How does an antibody grip a small β-barrel whose face mixes exposed aromatic rings with charged side chains? That is the problem posed by probable cold shock protein A. Its rings offer nonpolar surface to cover, but the lysines and carboxylates around them are costly to take out of water unless they find polar partners.

Target sequence: MPQGTVKWFNAEKGFGFIAPEDGSADVFVHYTEIQGTGFRTLEENQKVEFEIGHSPKGPQATGVRSL

Starting antibody Fv: VH: QVQLPESGPRLVKPSETLSLTCSVSGEFEGVYWIIDTWIRQHPGKGLEWIGNIDDFLVTEYSPSLKTRLTISIDTSKNQFYLRLNSATAADTAVYYCARIGYGRDAIYGELTKQVVWGQGTTVTVSS VL: DIVMTQSPLSLPVTPGEPASISCRSSQSVLLRPGLNFLDWYLQKPGQSPQLLIYLASNRASGVPDRFSGSGSGTYFTLKISRVEAEDVGVYYCMQSFSAPDTFGQGTKVEIK

Structure prediction before any mutation:
């Protein structure tokens, strides 16, 4: 599964970008794709594992979880 | 090119529901996240954000309107809707829909934003 | 709620002259260095608003380069290097950092 680092995340609006560790293009993340039981948020520089989902608008992160 | 005509009744009686439709044609290029928004402008006043719904079906509502407000979307028709219950004269305004698209530029990967507004429709709440 | 305060509220201008509008937010709209959730809109007479500047300093597509935005955190400026007659209307700043999204009061730019 792809791994990456949270580039930034706006916790108020619930979106941000993940920089994949392989150096590929940053991937959009919506807070609804963050796994866990608590408040769905991410922190800058947080390490994550995720899948790349494809939509008509392009790739986005799915199943995002903290490492 | 993206266009967003608003439609719906222009005269609403007090206590009835204000209902509007925004019909979207065209597509933003290079966006990853789309947010469909309602804004209103009272006569002679500035702009007031009403709320939005995104393409993950998540809504945000203005706190002052939240208890009377429903925003919804029909992706198969490329339309989104405003429903404001229990209308009063204070709801008289020009209502705008707008589509917001966030993306990233191809060179530096910086966040980009596109916004297109409809032409607006005047709704009067009066006896 | 983040309150957006514009100055001046009325700006009579002579074509060919520069113009400057400021916008102050009651709370920071900066997420990280270089990323401010602050936009500028122009509402020309009888028209709906149109995006001029997004995220503090980026010109929207089709916007002339005489328009520029700057600032960070809680203080932002829109500048028009040489005002043209087509630039009249009401200018609004708007923050989208935190809901509810909020607009400034507007600055009416008109030819004197």

Structures here are computed rather than measured, as is every verdict on whether a substitution strengthens binding, weakens it or leaves it alone. Each candidate is made from the parent, the best design up to that point. Binder residues are marked heavy-chain or light-chain, and unmarked residues belong to the target. Numbering runs sequentially along each chain.

Heavy-chain F56, in CDR-H2, lies against the target's F28, H30 and Q60. What does F56Y do here?

Prediction: The candidate ranks better and becomes the parent. Tyrosine keeps the ring contacts with F28 and H30 and forms a hydrogen bond to Q60. Its added hydroxyl probably suits a spot where aromatic surface meets a polar amide.

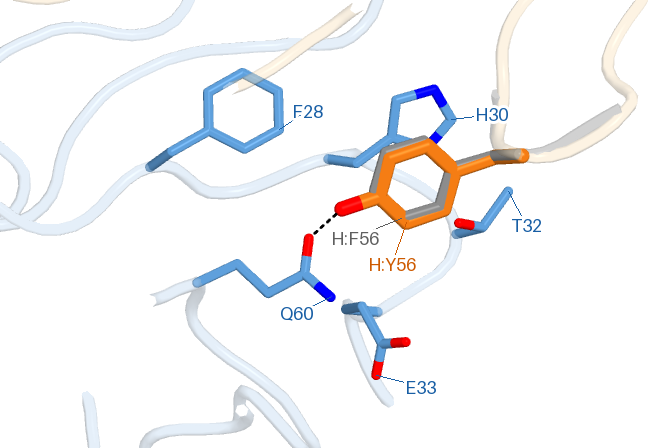
Heavy-chain F56Y near F28, H30 and Q60, with the old side chain gray, the new one orange and target residues blue. Dashes in these pictures mark polar contacts in a single prediction; the text follows the consensus of the predictions, so the two can differ.

Heavy-chain D55 (CDR-H2) forms a salt bridge with K57, while light-chain S98 (CDR-L3) touches and hydrogen-bonds to E12. What follows from heavy-chain D55G with light-chain S98Y?

Prediction: Predicted binding is greatly reduced, and the parent stays. Neither new residue can be placed reliably. Removing a charge pair or crowding a small polar site could be responsible, but both explanations are conjecture.

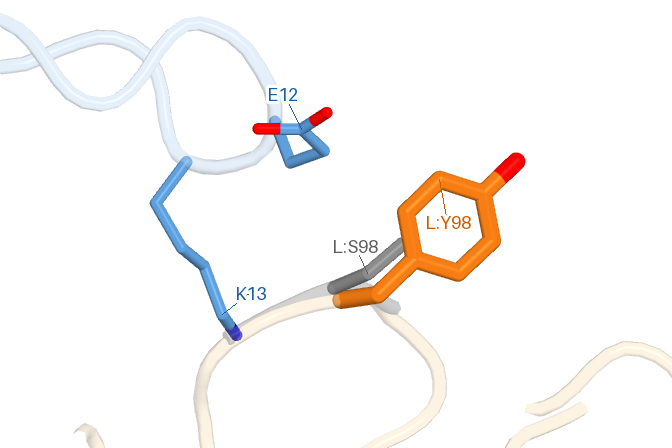
Light-chain S98Y beside target E12 and K13.

Heavy-chain W33 (CDR-H1) covers F15, F28 and H30, and light-chain S96 (CDR-L3) only grazes K13. How does heavy-chain W33Y with light-chain S96I fare?

Prediction: It ranks about level with the parent and is not kept. Tyrosine reaches the same residues as tryptophan, and isoleucine just brushes N10 and K13. A smaller ring seems adequate, although heavy-chain L111 and light-chain F37 lose touch with F15.

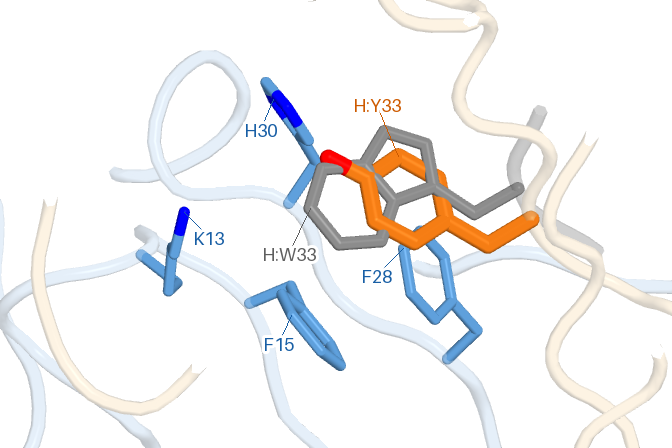
Heavy-chain W33Y among target F15, F28 and H30.

What if the rings lying over F15, F28 and H30 give way to an aliphatic side chain, through heavy-chain W33L alone?

Prediction: Predicted binding is essentially unchanged, so the parent stands. Leucine holds F15 and F28 but not H30, and heavy-chain E60 settles against K13. The position apparently needs no aromatic ring to cover the phenylalanines.

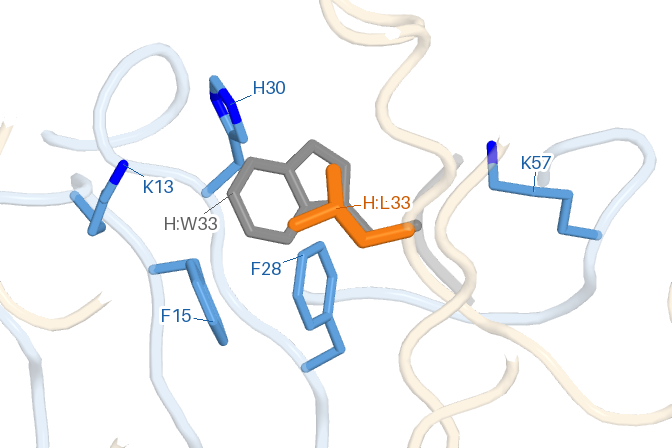
Heavy-chain W33L with target F15, F28 and H30.

Light-chain R32 (CDR-L1) rests on W8 and forms a salt bridge with E44, while light-chain A99 (CDR-L3) scarcely reaches K13. What do light-chain R32Y and A99M do together?

Prediction: The modelled interface deteriorates sharply, and both are dropped. Tyrosine meets K7 and W8 but forfeits the salt bridge, and methionine makes a backbone hydrogen bond to E12. Heavy-chain I34 also leaves K57, and heavy-chain L111 leaves F15. The lost charge pair is a plausible cause, though neither substitution is tested separately.

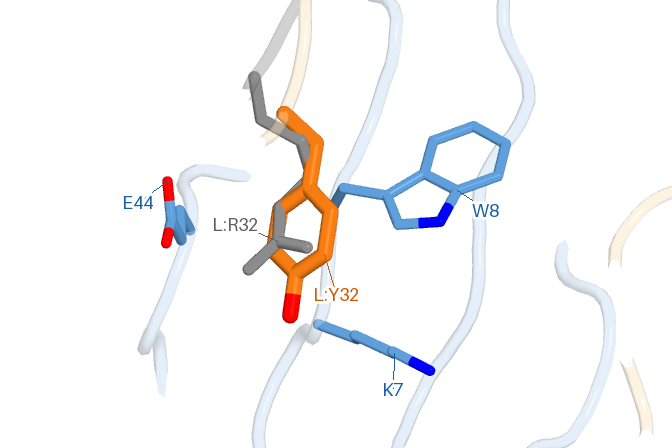
Light-chain R32Y near target K7, W8 and E44.

In the parent, heavy-chain Y32 (CDR-H1) contacts F17 and F28, and heavy-chain Y56 touches F28 and H30 while hydrogen-bonding to Q60. How do heavy-chain Y32M and Y56W compare?

Prediction: The ranking hardly moves, and neither is adopted. Methionine keeps both phenylalanine contacts. Tryptophan lies against F28, H30 and Q60 without the hydrogen bond, a loss that its larger surface may offset.

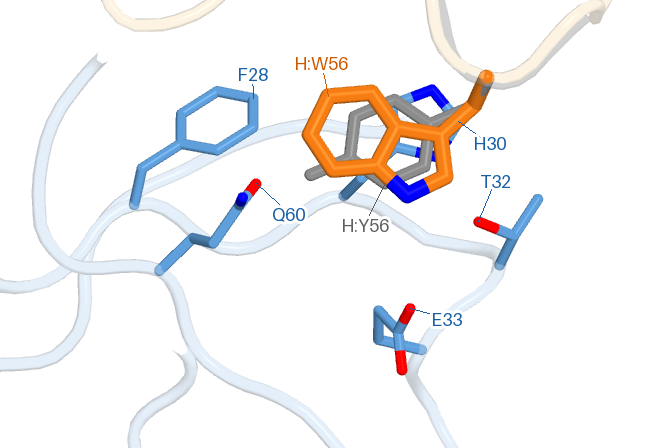
Heavy-chain Y56W beside target F28, H30 and Q60.

Heavy-chain R104 (CDR-H3) leans on F17, and heavy-chain W33 still covers F15, F28 and H30. What comes of combining heavy-chain W33L and R104L?

Prediction: The pair is predicted to improve binding, and this candidate becomes the parent. Heavy-chain L33 contacts F15 and F28, and heavy-chain L104 contacts F17. Heavy-chain G109 gains a backbone hydrogen bond to K7 and heavy-chain E60 nestles against K13, while heavy-chain L111 leaves F15. Since heavy-chain W33L alone is neutral, the gain points to heavy-chain R104L, at least in this pairing. Leucine may cover F17 without the cost of partly burying a charge.

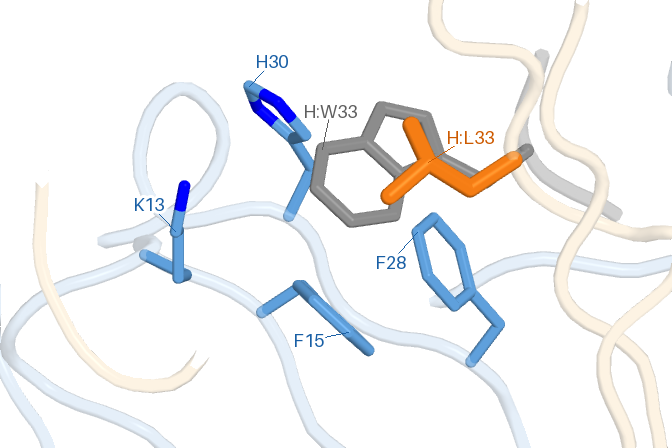
Heavy-chain W33L near target K13, F15, F28 and H30.

Light-chain S98 touches and hydrogen-bonds to E12, and neighbouring light-chain A99 skims K13. What is the effect of light-chain S98T with A99I?

Prediction: The modelled interface is about as good as before, and the parent is retained. Threonine touches E12 without the hydrogen bond, while isoleucine contacts K13 and makes a backbone hydrogen bond to E12. Light-chain S96 gains a backbone bond to K13, but heavy-chain E60 loosens against K13 and light-chain F37 leaves F15. Gains and losses may cancel.

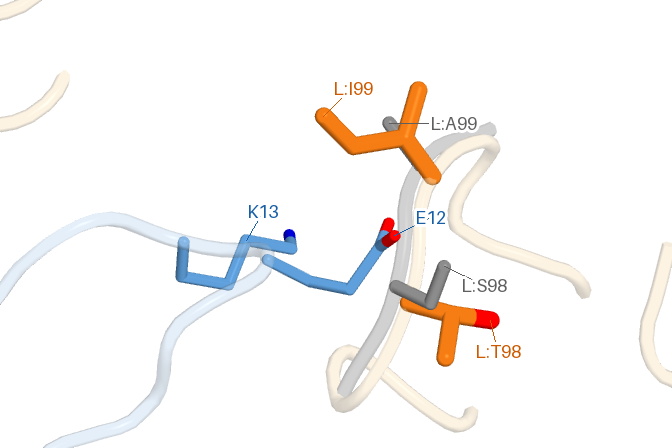
Light-chain S98T and A99I beside target E12 and K13.

Heavy-chain Y32 sits against F17 and F28, and light-chain D101 (CDR-L3) forms a salt bridge with K13. Where does heavy-chain Y32L with light-chain D101Q rank?

Prediction: It ranks worse and is set aside. Leucine preserves the phenylalanine contacts, but glutamine hardly reaches K13, and heavy-chain E60 loses its own salt bridge to that lysine. Leaving K13 without these acidic partners may outweigh new contacts elsewhere, such as heavy-chain L111 with F17, though the leucine could also contribute.

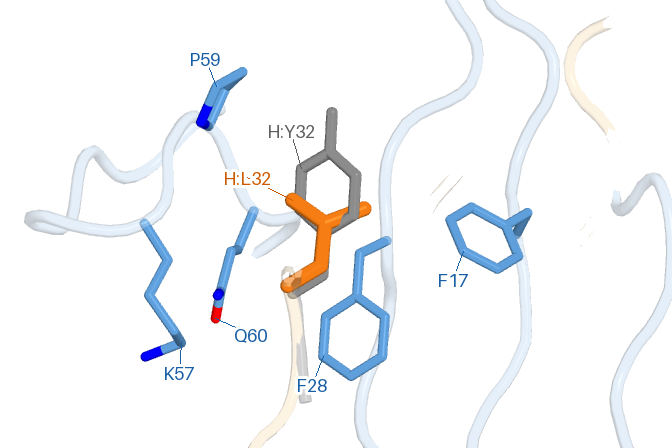
Heavy-chain Y32L near target F17 and F28.

Heavy-chain G109 (CDR-H3) makes a backbone hydrogen bond to K7, and light-chain D101 pairs with K13. What happens with heavy-chain G109F and light-chain D101Y?

Prediction: This is a far poorer predicted binder, and it is discarded. Phenylalanine keeps the backbone bond and reaches A25, while tyrosine makes only glancing contact with E12 and K13. Again K13 loses its salt bridges to both chains, and light-chain F37 leaves W8. Lost charge pairing and added bulk may both matter.

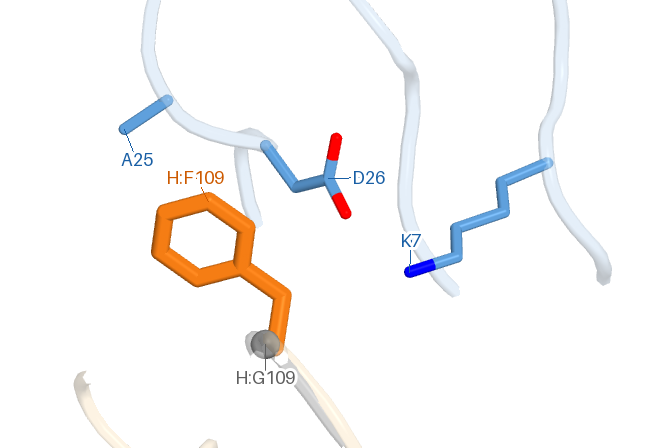
Heavy-chain G109F with target K7, A25 and D26.

Heavy-chain D54 (CDR-H2) hydrogen-bonds to H30, as light-chain S98 does to E12. How does the interface respond to heavy-chain D54G with light-chain S98N?

Prediction: The substitutions are predicted to impair binding severely, so the parent remains. Glycine has no stable contact with the target, asparagine touches E12 without a hydrogen bond, and light-chain F97 loses its backbone bond to N10. Disrupted hydrogen bonding on both chains is the likely reason, with each substitution's share unknown.

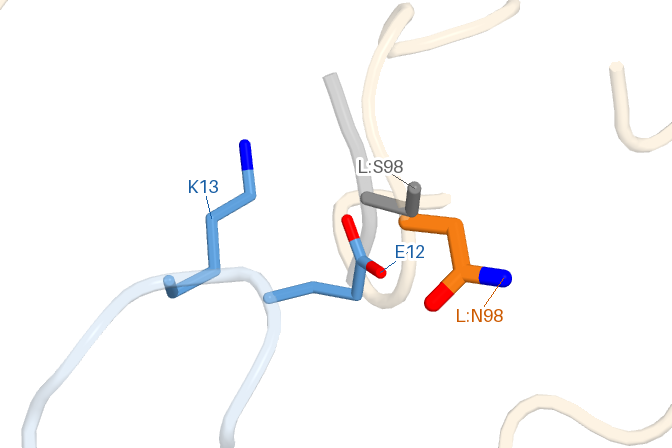
Light-chain S98N next to target E12 and K13.

Heavy-chain E60 (CDR-H2) lies along K13 and forms a salt bridge with it. What does heavy-chain E60F do by itself?

Prediction: Predicted binding stays about the same, and the parent is unchanged. Phenylalanine lies against K13, heavy-chain V58 gains contact with H30, and light-chain S96 makes a backbone hydrogen bond to K13. A ring can cover lysine's hydrocarbon stem, which together with these contacts may repay the lost salt bridge.

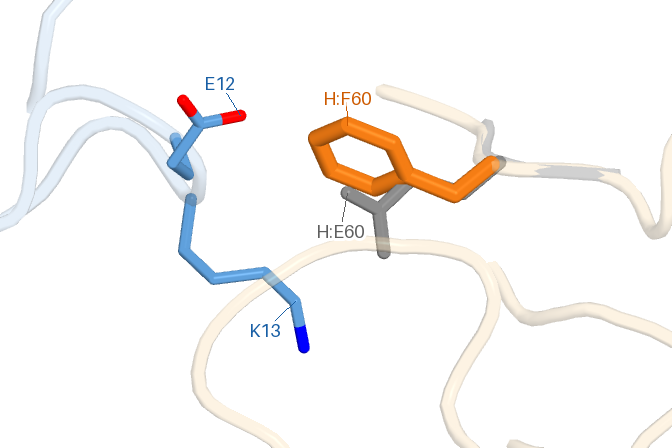
Heavy-chain E60F beside target E12 and K13.

Light-chain L31 (CDR-L1) spans W8, F9 and N10, and heavy-chain D54 hydrogen-bonds to H30. What results from heavy-chain D54N with light-chain L31P?

Prediction: The modelled interface deteriorates, and neither is kept. Asparagine retains the bond to H30, but proline reaches only N10. Light-chain R32 and F97 add contacts nearby. Lost coverage of W8 and F9 is a reasonable suspect, although removing the aspartate's charge could also count.

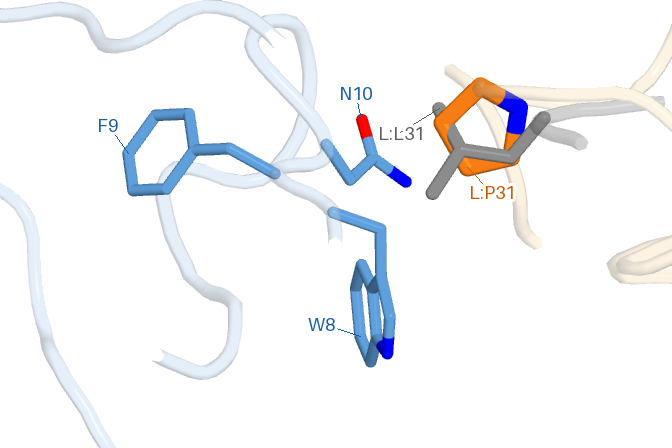
Light-chain L31P near target W8, F9 and N10.

Light-chain D101N puts an amide of similar size in place of the carboxylate paired with K13. How does this candidate compare?

Prediction: Predicted binding is reduced, so aspartate stays. Asparagine only brushes K13, heavy-chain E60 lies less closely against that lysine, and light-chain S98 loses its hydrogen bond to E12. This lone substitution suggests that the charge itself matters, consistent with the glutamine and tyrosine candidates.

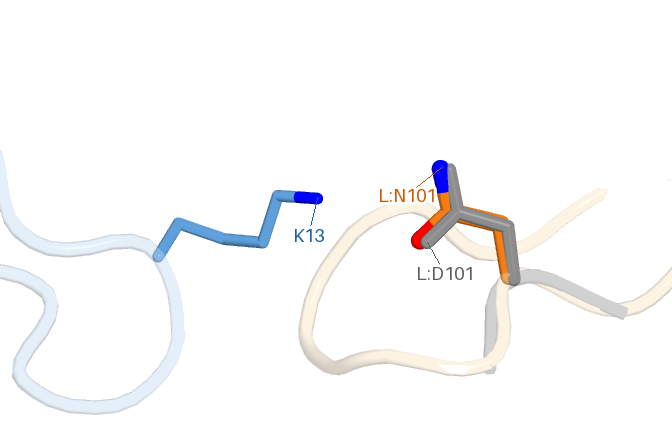
Light-chain D101N beside target K13.

Heavy-chain Y32 contacts F17 and F28, and heavy-chain E60 touches and pairs with K13. What do heavy-chain Y32D and E60F do together?

Prediction: The candidate is a better predicted binder, and both substitutions are kept. Aspartate still touches F17 and F28, and phenylalanine rests on K13. As with heavy-chain E60F alone, heavy-chain V58 meets H30 and light-chain S96 bonds to K13. That substitution is neutral by itself, so heavy-chain Y32D appears to make the difference in this pairing. The contacts do not explain why.

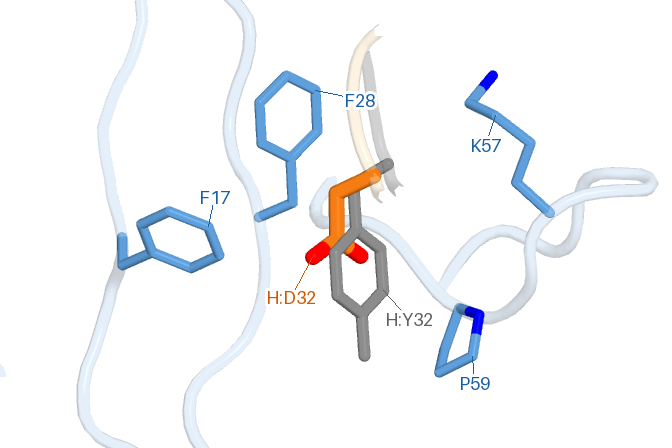
Heavy-chain Y32D near target F17, F28, K57 and P59.

The best design overall carries heavy-chain Y32D, W33L, F56Y, E60F and R104L, with the light chain unaltered. It ranks far better than the start, and its interface is predicted with confidence.

Final sequence: VH: QVQLPESGPRLVKPSETLSLTCSVSGEFEGVDLIIDTWIRQHPGKGLEWIGNIDDYLVTFYSPSLKTRLTISIDTSKNQFYLRLNSATAADTAVYYCARIGYGLDAIYGELTKQVVWGQGTTVTVSS VL: DIVMTQSPLSLPVTPGEPASISCRSSQSVLLRPGLNFLDWYLQKPGQSPQLLIYLASNRASGVPDRFSGSGSGTYFTLKISRVEAEDVGVYYCMQSFSAPDTFGQGTKVEIK

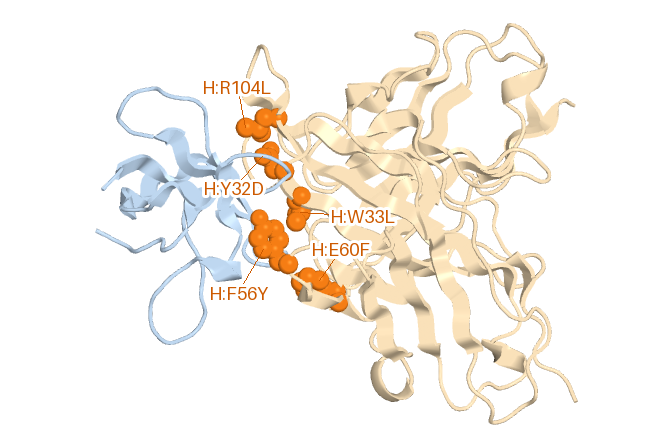
The final complex, with the target pale blue, the binder pale orange and side chains that differ from the start as orange spheres.

Over this target's aromatic face, the predictions favor mostly nonpolar cover, for which leucine often suffices: heavy-chain L33 on F15 and F28, heavy-chain L104 on F17, and light-chain L31 on W8 and F9. At heavy-chain position 56 they favor a ring that can also hydrogen-bond to Q60. Heavy-chain position 60 accepts an acid or a ring against K13, and with phenylalanine there, aspartate is preferred to tyrosine at heavy-chain position 32.

Around that face, the predictions favor matched polar partners, most clearly a carboxylate at light-chain position 101 for K13. Paired substitutions give less direct support for keeping light-chain R32 with E44, heavy-chain D55 with K57, heavy-chain D54 with H30, and a small hydroxyl side chain at light-chain position 98 beside E12. The changes to avoid are neutralizing these charged partners, trading them for glycine or bulky rings, and withdrawing cover from W8.